# A nanobody against a DUF4258 protein, mutation by mutation

The starting design was a nanobody set against a DUF4258 domain-containing protein from Caldilineaceae.

Target: MTVKFTLHASRRMVQRRVSEQVVLDTIDSPDDIVIGEMGESIAIRRHLRDEIRVVYEENPDGVYVVFTVIRTRISEQGDD

Starting nanobody: QVQLQESGGGLVQAGGSLRLSCAASGRTSGIFAMGWFRQAPGKEREFVAAIFWIFGTTKYVDSVKGRFTISRDNSKNTVYLEMNSLKPEDTAVYYCGALVFDDDTVSPEDITIYWGQGTQVTVSS

Here is the predicted structure of the unmutated complex.
């Protein structure tokens, strides 16, 4: 699996303390995949007490580009 | 920060064709997808089609697959929706939308959708 990151995604990963490995795990083994309003792919996975959302695009060759990474505390979302 | 202008709507007979255009202006460097939604009277707005900037991936709602084609102008921030084999059920106001990531936002989603004002498409039987 080849994964590339936009400058924005890389900046958010640092700010939100989300490692590259956590992003790879989220894309490879998500708890859920949802489609956003414009059809964008969003992989969702629990990490510690948080929900990780990875917004990405995949090409036919299996290359992924990550547009952003969102980290939200699970207890406030009630998502389980 | 992003303005969208739709054009190309109108009245057409069933079986006919129309081409919608949407031109983006303003701070367009953050756009990573554009697409079309539609809203018929008394119904919720629904997704129609989208095209993504990096790989050119296209997405369609099932009811328009094979009839509608979304495309992008390489030299402009303009997307088109070519609508063929139109049906009365396709009658709606069609809205252009743009997905933009915003480094300045404090939003937890990091992504903003900008909308055009819409263009009417009416398909008569």
């Amino acid at each position: 699996m080849t994964v590339k990151f936009t400058l924005h995604a890389s900046r958010r990963m640092v700010q939100r303390r989300v490692s590259e490995q956590v992003v790879l795990d989220t894309i490879d083994s998500p708890d859920d995949i949802v489609i956003g309003e414009m059809g964008e792919s969003i992989a969702i996975r629990r990490h510690l007490r948080d929900e990780i959302r990875v917004v990405y695009e995949e090409n036919p060759d299996g290359v992924y580009v990550v547009f952003t990474v969102i980290r939200t505390r699970i207890s406030e979302q009630g998502d389980d | 920060q992003v303005q969208l202008q739709e054009s190309g709507g109108g009245l057409v007979q069933a079986g006919g064709s129309l081409r919608l255009s949407c031109a983006a202006s303003g701070r367009t460097s953050g756009i990573f997808a554009m697409g079309w939604f539609r809203q018929a009277p008394g119904k919720e707005r629904e997704f129609v089609a989208a095209i993504f900037w990096i790989f050119g991936t296209t997405k369609y709602v099932d009811s328009v697959k094979g009839r509608f084609t979304i495309s992008r102008d390489n030299s402009k921030n303009t997307v088109y929706l070519e609508m063929n084999s139109l049906k009365p059920e396709d009658t709606a106001v069609y809205y252009c939308g743009a997905l933009v990531f915003d480094d300045d936002t404090v939003s937890p989603e990091d992504i903003t959708i900008y909308w055009g004002q819409g263009t009417q498409v009416t398909v008569s039987s």

Numbering runs sequentially along each chain, with no antibody scheme. The nanobody's CDR2 lay across the target's strands around Glu57 and Val65, while its CDR3 reached the helical face bearing His8, Arg12 and Arg16. Binder Phe32 touched target Phe67, and binder Ala50 and Leu99 met Met38 in a target loop. All structures and binding effects here were computed, not measured, and may be mistaken.

## The strand edge and the Met38 loop

The F55G/D102N/T105L variant was expected to bind more tightly than the start, and became the current lead. In CDR2, Gly55 gave up the phenylalanine's packing on the target strands, while binder Thr57 gained a hydrogen bond to the target's Glu58 backbone. In CDR3, Asn102 made a backbone hydrogen bond to target Arg12, and Leu105 lay against target Arg12 and Gln15. Leucine suits the aliphatic stems of such side chains, though no mutation could be credited alone.

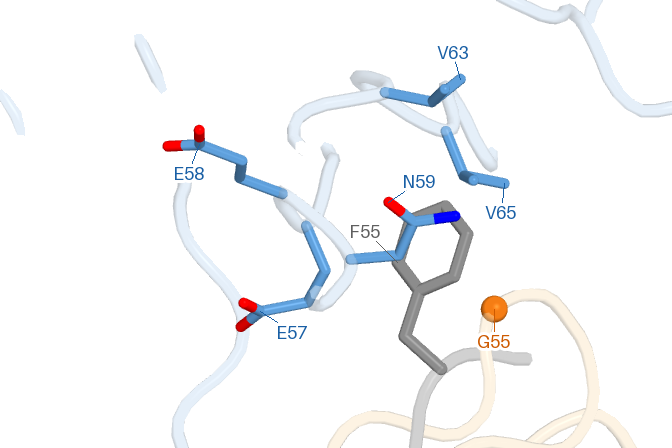
F55G near target Glu57, Asn59 and Val65, with the old side chain gray, the new one orange and target residues blue. Each close-up shows one of several predicted models, with close polar atoms joined by dashes; the discussion ignores those that don't recur across predictions.

Against the current lead, A33V lost on predicted affinity. The CDR1 alanine had only grazed target Met38. Valine packed against it, but binder Ala50 and Phe52 lost their hold on that methionine, so the new contact may have come at its neighbors' expense.

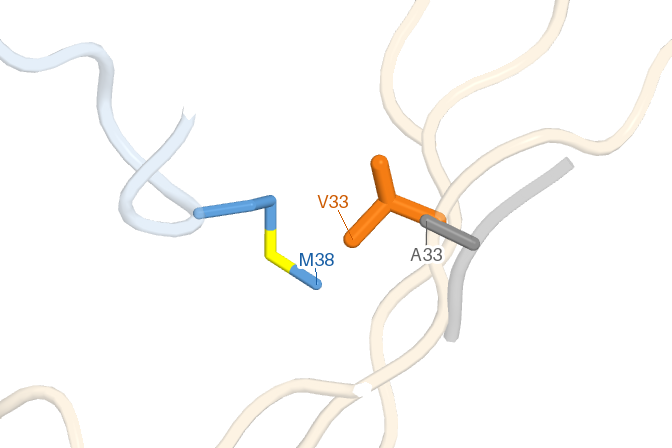
A33V beside target Met38.

M34W/N102D was probably a weaker binder than the current lead. CDR1 Trp34 brushed target Met38 just as the methionine had, and CDR3 Asp102 kept the backbone bond to target Arg12. The contacts did not explain the decline.

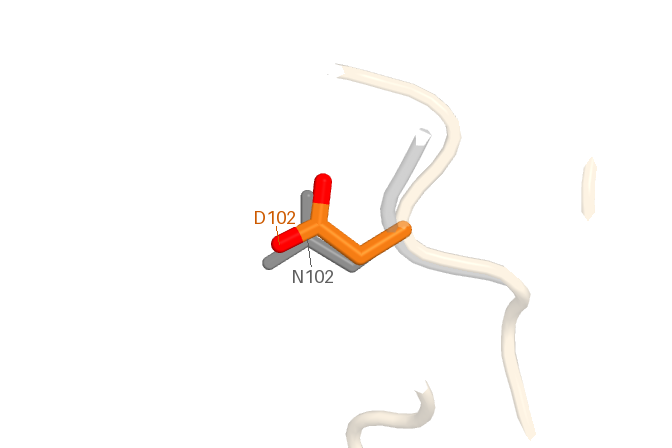
N102D, with no target residue close enough to draw.

## CDR3, the helical face and Phe67

In D103L/P108W/D110L, predicted recognition of the target was far poorer. Binder Asp110 had formed salt bridges with target Arg12 and Arg16 and a hydrogen bond to Thr68, whereas leucine made no lasting contact. Leu103 lost the aspartate's hydrogen bond to target His8, and Trp108 only skimmed target Thr72. Stripping carboxylates from a positively charged face was the likely cost.

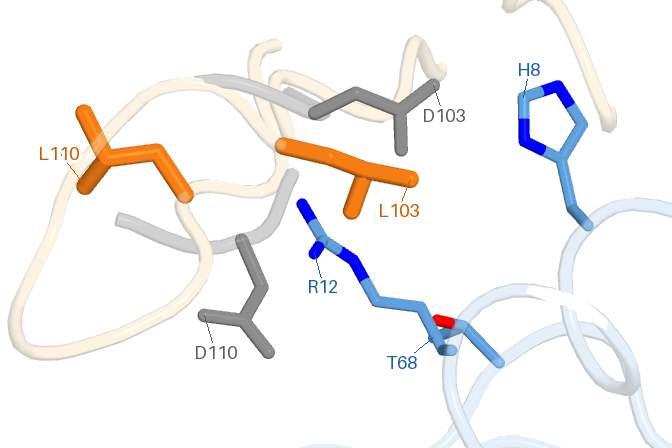
D110L and D103L near target His8, Arg12 and Thr68, with the old binder laid onto the new pose.

With F32Y/L99F, the modelled association was far weaker than in the current lead. CDR1 Tyr32 still rested on target Phe67, and CDR3 Phe99 reached target Glu37 as well as Met38. However, binder Lys59 lost its hydrogen bond to the target's Gly39 backbone. The bulkier side chains may have nudged the surfaces out of register.

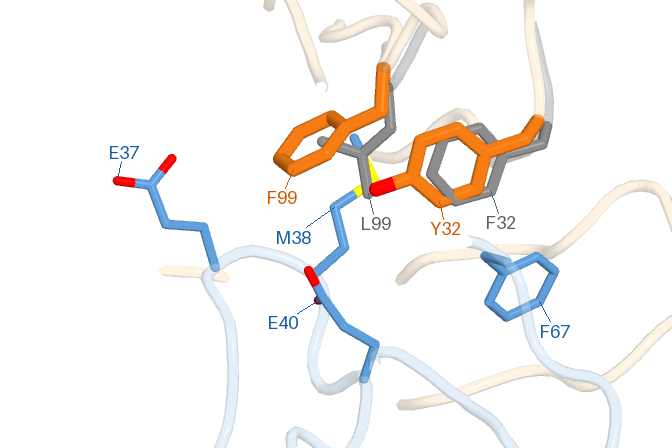
L99F and F32Y with target Glu37, Met38, Glu40 and Phe67.

For F101L, the computed verdict was an improved binder, which became the current lead. Leucine retained the phenylalanine's contacts with target His8 and Phe67 and let go of Thr6, while binder Ile111 settled on target Val55. This lone mutation suggested that a smaller, flexible hydrophobe fitted between helix and strand better than a rigid ring.

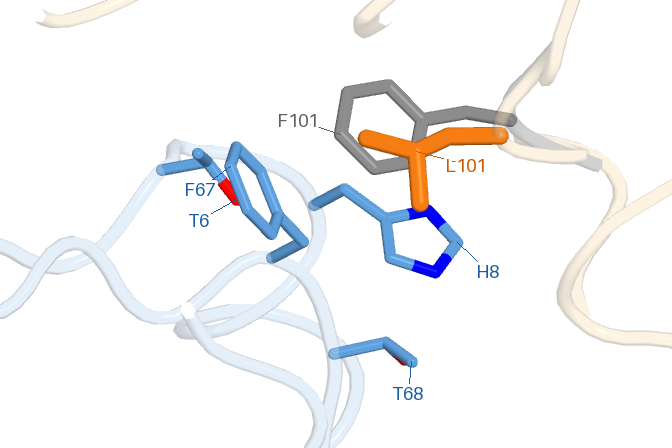
F101L among target Thr6, His8, Phe67 and Thr68.

## Met38, Glu37 and the arginines

A33V/V100A/V106L/I113D was expected to bind more tightly than the current lead, and replaced it. Val33 again packed on target Met38, while binder Phe52 exchanged that methionine for Gly39 and Leu105 gained target Arg11. CDR3 positions 100 and 106 had no stable target contact before or after, and Asp113 put a like charge beside target Glu37. The gain had no clear source, but A33V, unfavorable alone earlier, was evidently tolerable in this company.

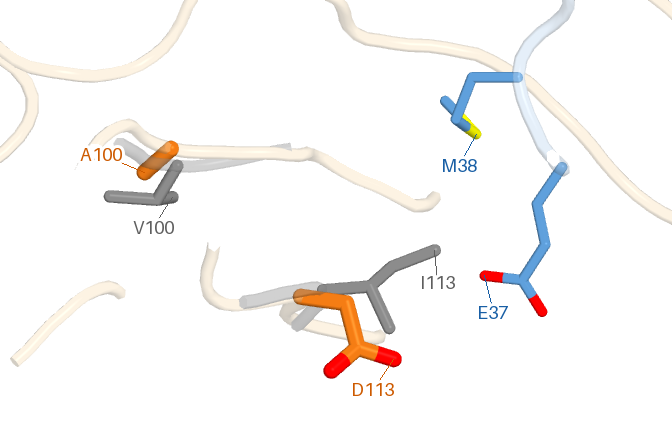
I113D and V100A, shown with target Glu37 and Met38.

Against the current lead, L99F/L101P/D110N lost heavily on predicted affinity. Asn110 still touched target Ile70, but the salt bridges and the bond to Thr68 disappeared. Pro101 no longer reached target Phe67, and Phe99 spread onto target Glu37 and Glu40. Asparagine has aspartate's shape without its charge, which hinted that the charge mattered, although the other mutations may have contributed.

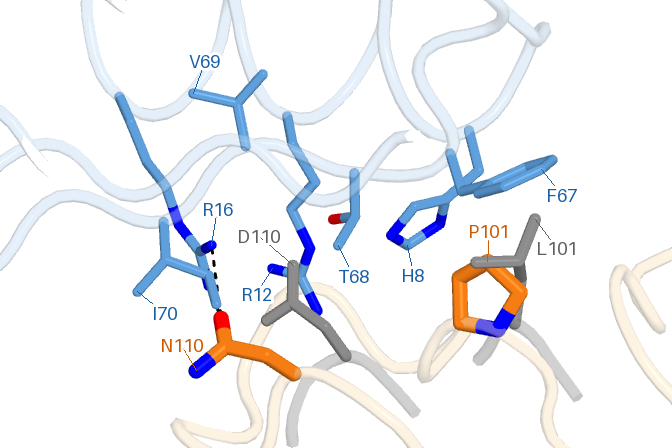
D110N and L101P near target His8, Arg12, Arg16, Phe67 and Thr68.

G55P/L99Y/L101I/D110S was probably a weaker binder than the current lead. Ser110 lost the aspartate's contacts, Ile101 traded target Phe67 for Thr68, and Tyr99 added target Glu40. Pro55 leaned on target Asn59, while binder Thr57 lost its bond to Glu58. A new salt bridge from framework Arg45 to target Glu37 may have cushioned the loss.

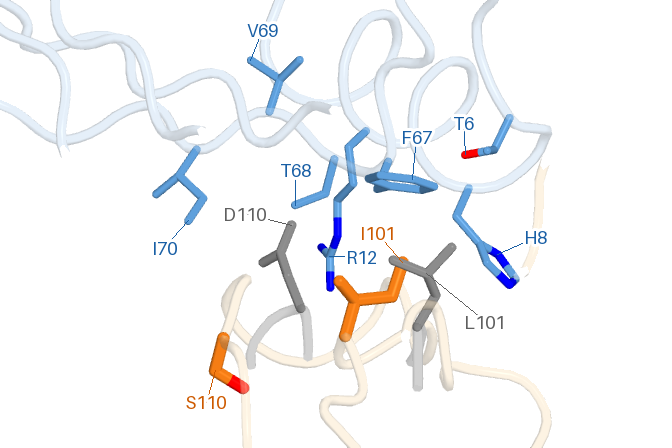
L101I and D110S near target His8, Arg12, Phe67 and Thr68.

In F32H/F52V/P108A/D110I, predicted recognition was far poorer, and the complex could not be placed reliably. New contacts were therefore unreadable. Binder Pro108 had contributed little contact, but Phe32 and Phe52 had both leaned on target Phe67, and Asp110 had held the arginines. Removing these supports together plausibly undid the fit.

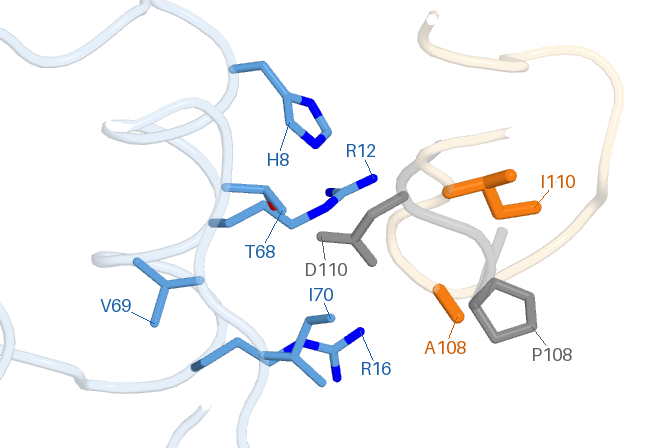
D110I and P108A, shown with target Arg12, Arg16, Thr68 and Ile70.

With P108D/E109N/T112D, the modelled association was about as strong as in the current lead, which stayed. Asp108 merely grazed target Arg16, as proline had, and position 112 remained out of steady contact. Asn109 lost the glutamate's backbone bond to target Arg12, while binder Asn102 gained one. The extra aspartates found no salt bridges, consistent with the tie.

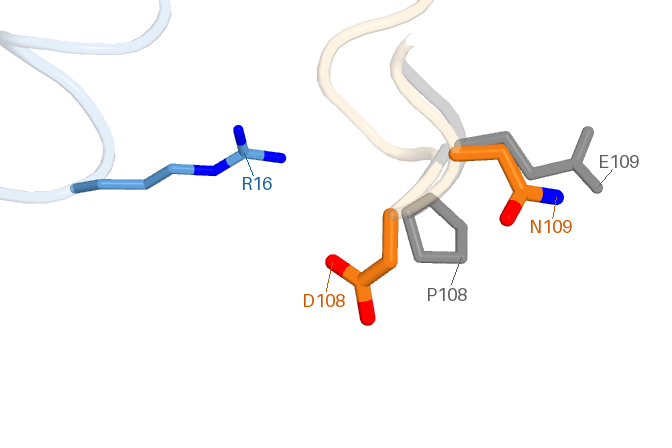
E109N and P108D, shown with target Arg16.

## CDR2 and the surrounding packing

For F32W/M34L/T57H/D104W, the computed verdict was a severely impaired binder. Trp32 reached beyond target Phe67 to Glu40 and Val55, Leu34 drew away from Met38, and Trp104 gained a backbone bond to Arg12. His57 bonded to target Glu57 but lacked the threonine's bond to Glu58. Binder Leu105 also came off target Arg11 and Arg12, so the added bulk may have displaced useful contacts.

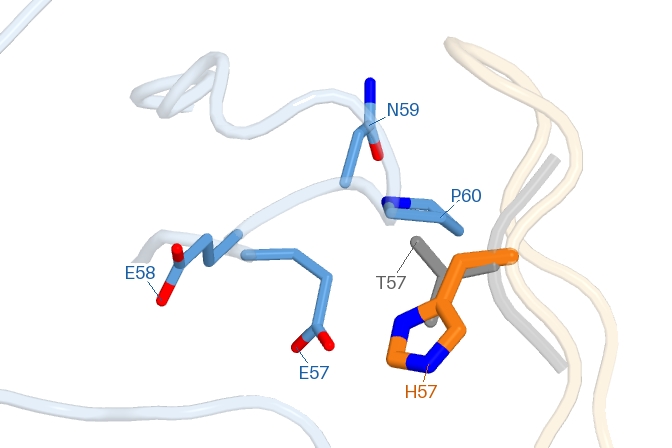
T57H beside target Glu57, Glu58, Asn59 and Pro60.

G35A/L99T/S107G was expected to bind far less tightly than the current lead. CDR1 Ala35 gained packing on target Met38, but the shorter, polar Thr99 scarcely reached it and framework Phe47 lost it. Gly107 dropped the serine's backbone bond to target Arg12. Poorer cover for the methionine and a floppier CDR3 were both plausible causes.

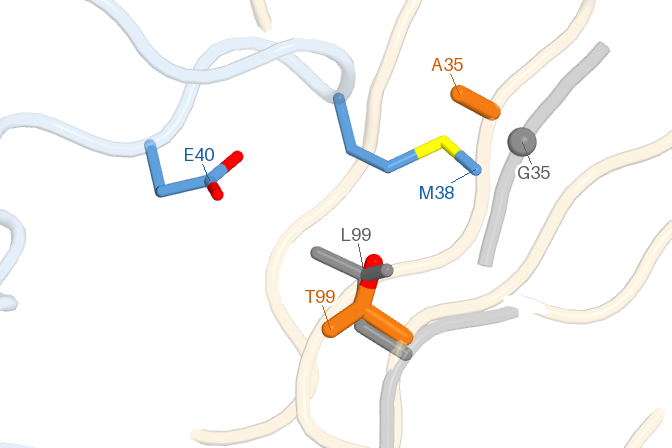
L99T and G35A near target Met38 and Glu40.

Against the current lead, W53L/P108D won on predicted affinity and was carried forward. Neither tryptophan nor leucine at CDR2 position 53 held a target contact, and Asp108 again only skimmed Arg16. Nearby in CDR2, though, Ile54 gained packing on target Phe67, and Gly55 and Thr57 formed backbone hydrogen bonds to target Glu57. A smaller residue 53 may have let the loop settle against the strand, although W53L was never tested alone.

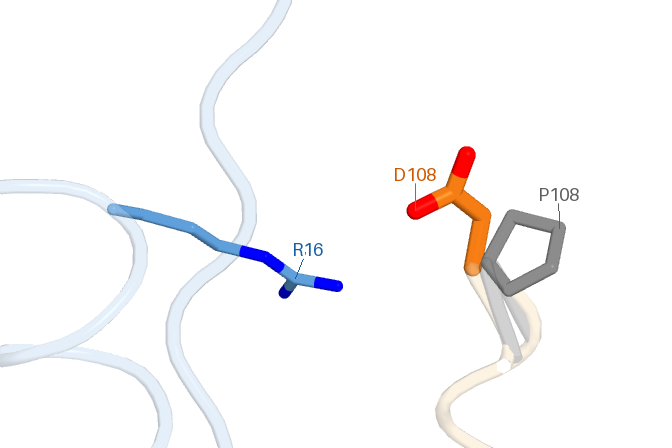
P108D beside target Arg16.

G55Y/L101F/L105P/D108P was probably a weaker binder than the current lead. Tyr55 packed on target Asn59 and Val65, but the backbone bonds from binder positions 55 and 57 to target Glu57 vanished. Pro105 gave up the leucine's packing on target Arg11 and Arg12, and Pro108 had no lasting contact. Phe101 regained target Thr6, reversing a mutation that had helped on its own.

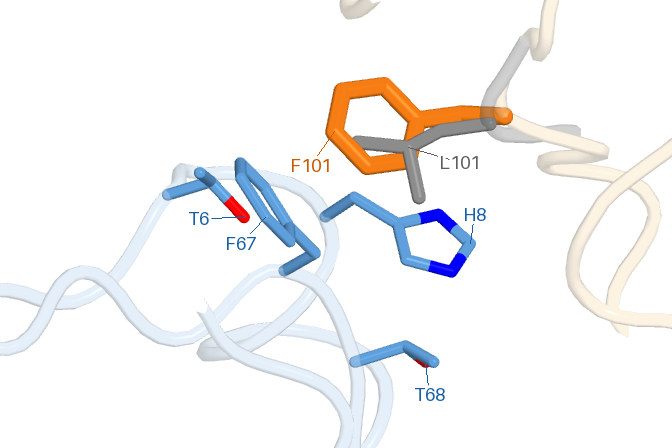
L101F among target Thr6, His8, Phe67 and Thr68.

In A50F/T57I/L101A, predicted recognition was far poorer than in the current lead. Ile57, which has no hydroxyl, touched target Asn59 but lost the threonine's hydrogen bonds to Glu57 and Glu58. Ala101 fell short of target Phe67. Phe50 covered target Met38 and Gly39, while framework Phe47 lost Met38, possibly through crowding.

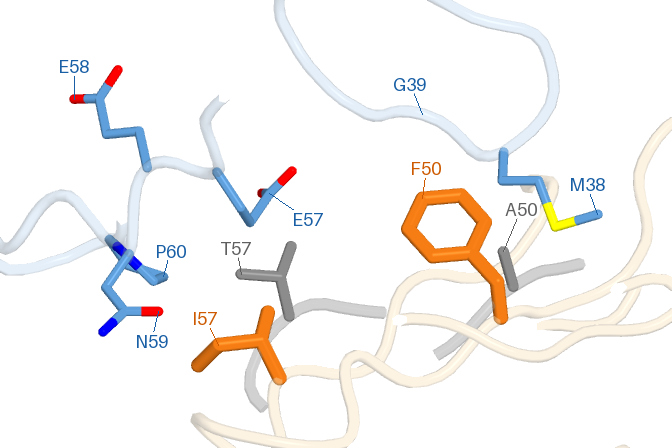
T57I and A50F near target Met38, Gly39, Glu57 and Glu58.

## The whole interface

The best design was the lead that emerged with W53L/P108D. Relative to the start it carried A33V/W53L/F55G/V100A/F101L/D102N/T105L/V106L/P108D/I113D, and it was predicted to bind far better, with a confidently modelled interface.

Final nanobody: QVQLQESGGGLVQAGGSLRLSCAASGRTSGIFVMGWFRQAPGKEREFVAAIFLIGGTTKYVDSVKGRFTISRDNSKNTVYLEMNSLKPEDTAVYYCGALALNDDLLSDEDITDYWGQGTQVTVSS

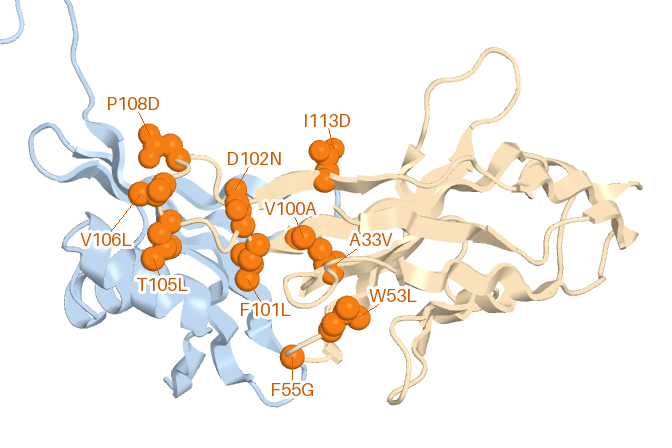
The final complex, with the target pale blue, the binder pale orange and side chains that differ from the start as orange spheres.

On the target's helical face, the predictions favored binder Asp110, pairing with Arg12 and Arg16 and bonding to Thr68. Every variant that replaced it did worse, though always alongside other mutations. Binder Leu105 along Arg11 and Arg12, and backbone bonds from Asn102 and Ser107, completed that side.

In the middle, they favored leucine over phenylalanine at binder position 101, with Phe32, Phe52 and Ile54 sharing target Phe67. Target Met38 was best served by binder Leu99 and small Ala50, backed by Val33 and framework Phe37 and Phe47. At the strand edge, they favored binder Gly55 and Thr57, hydrogen bonding to target Glu57 and, through the threonine, Glu58.

The changes to avoid, going by these mostly combined variants, were neutralizing binder position 110, replacing Leu99 or Thr57, shrinking Leu101, and adding bulk at positions 32, 50 or 55. Extra packing tended not to pay when established hydrogen bonds were lost with it.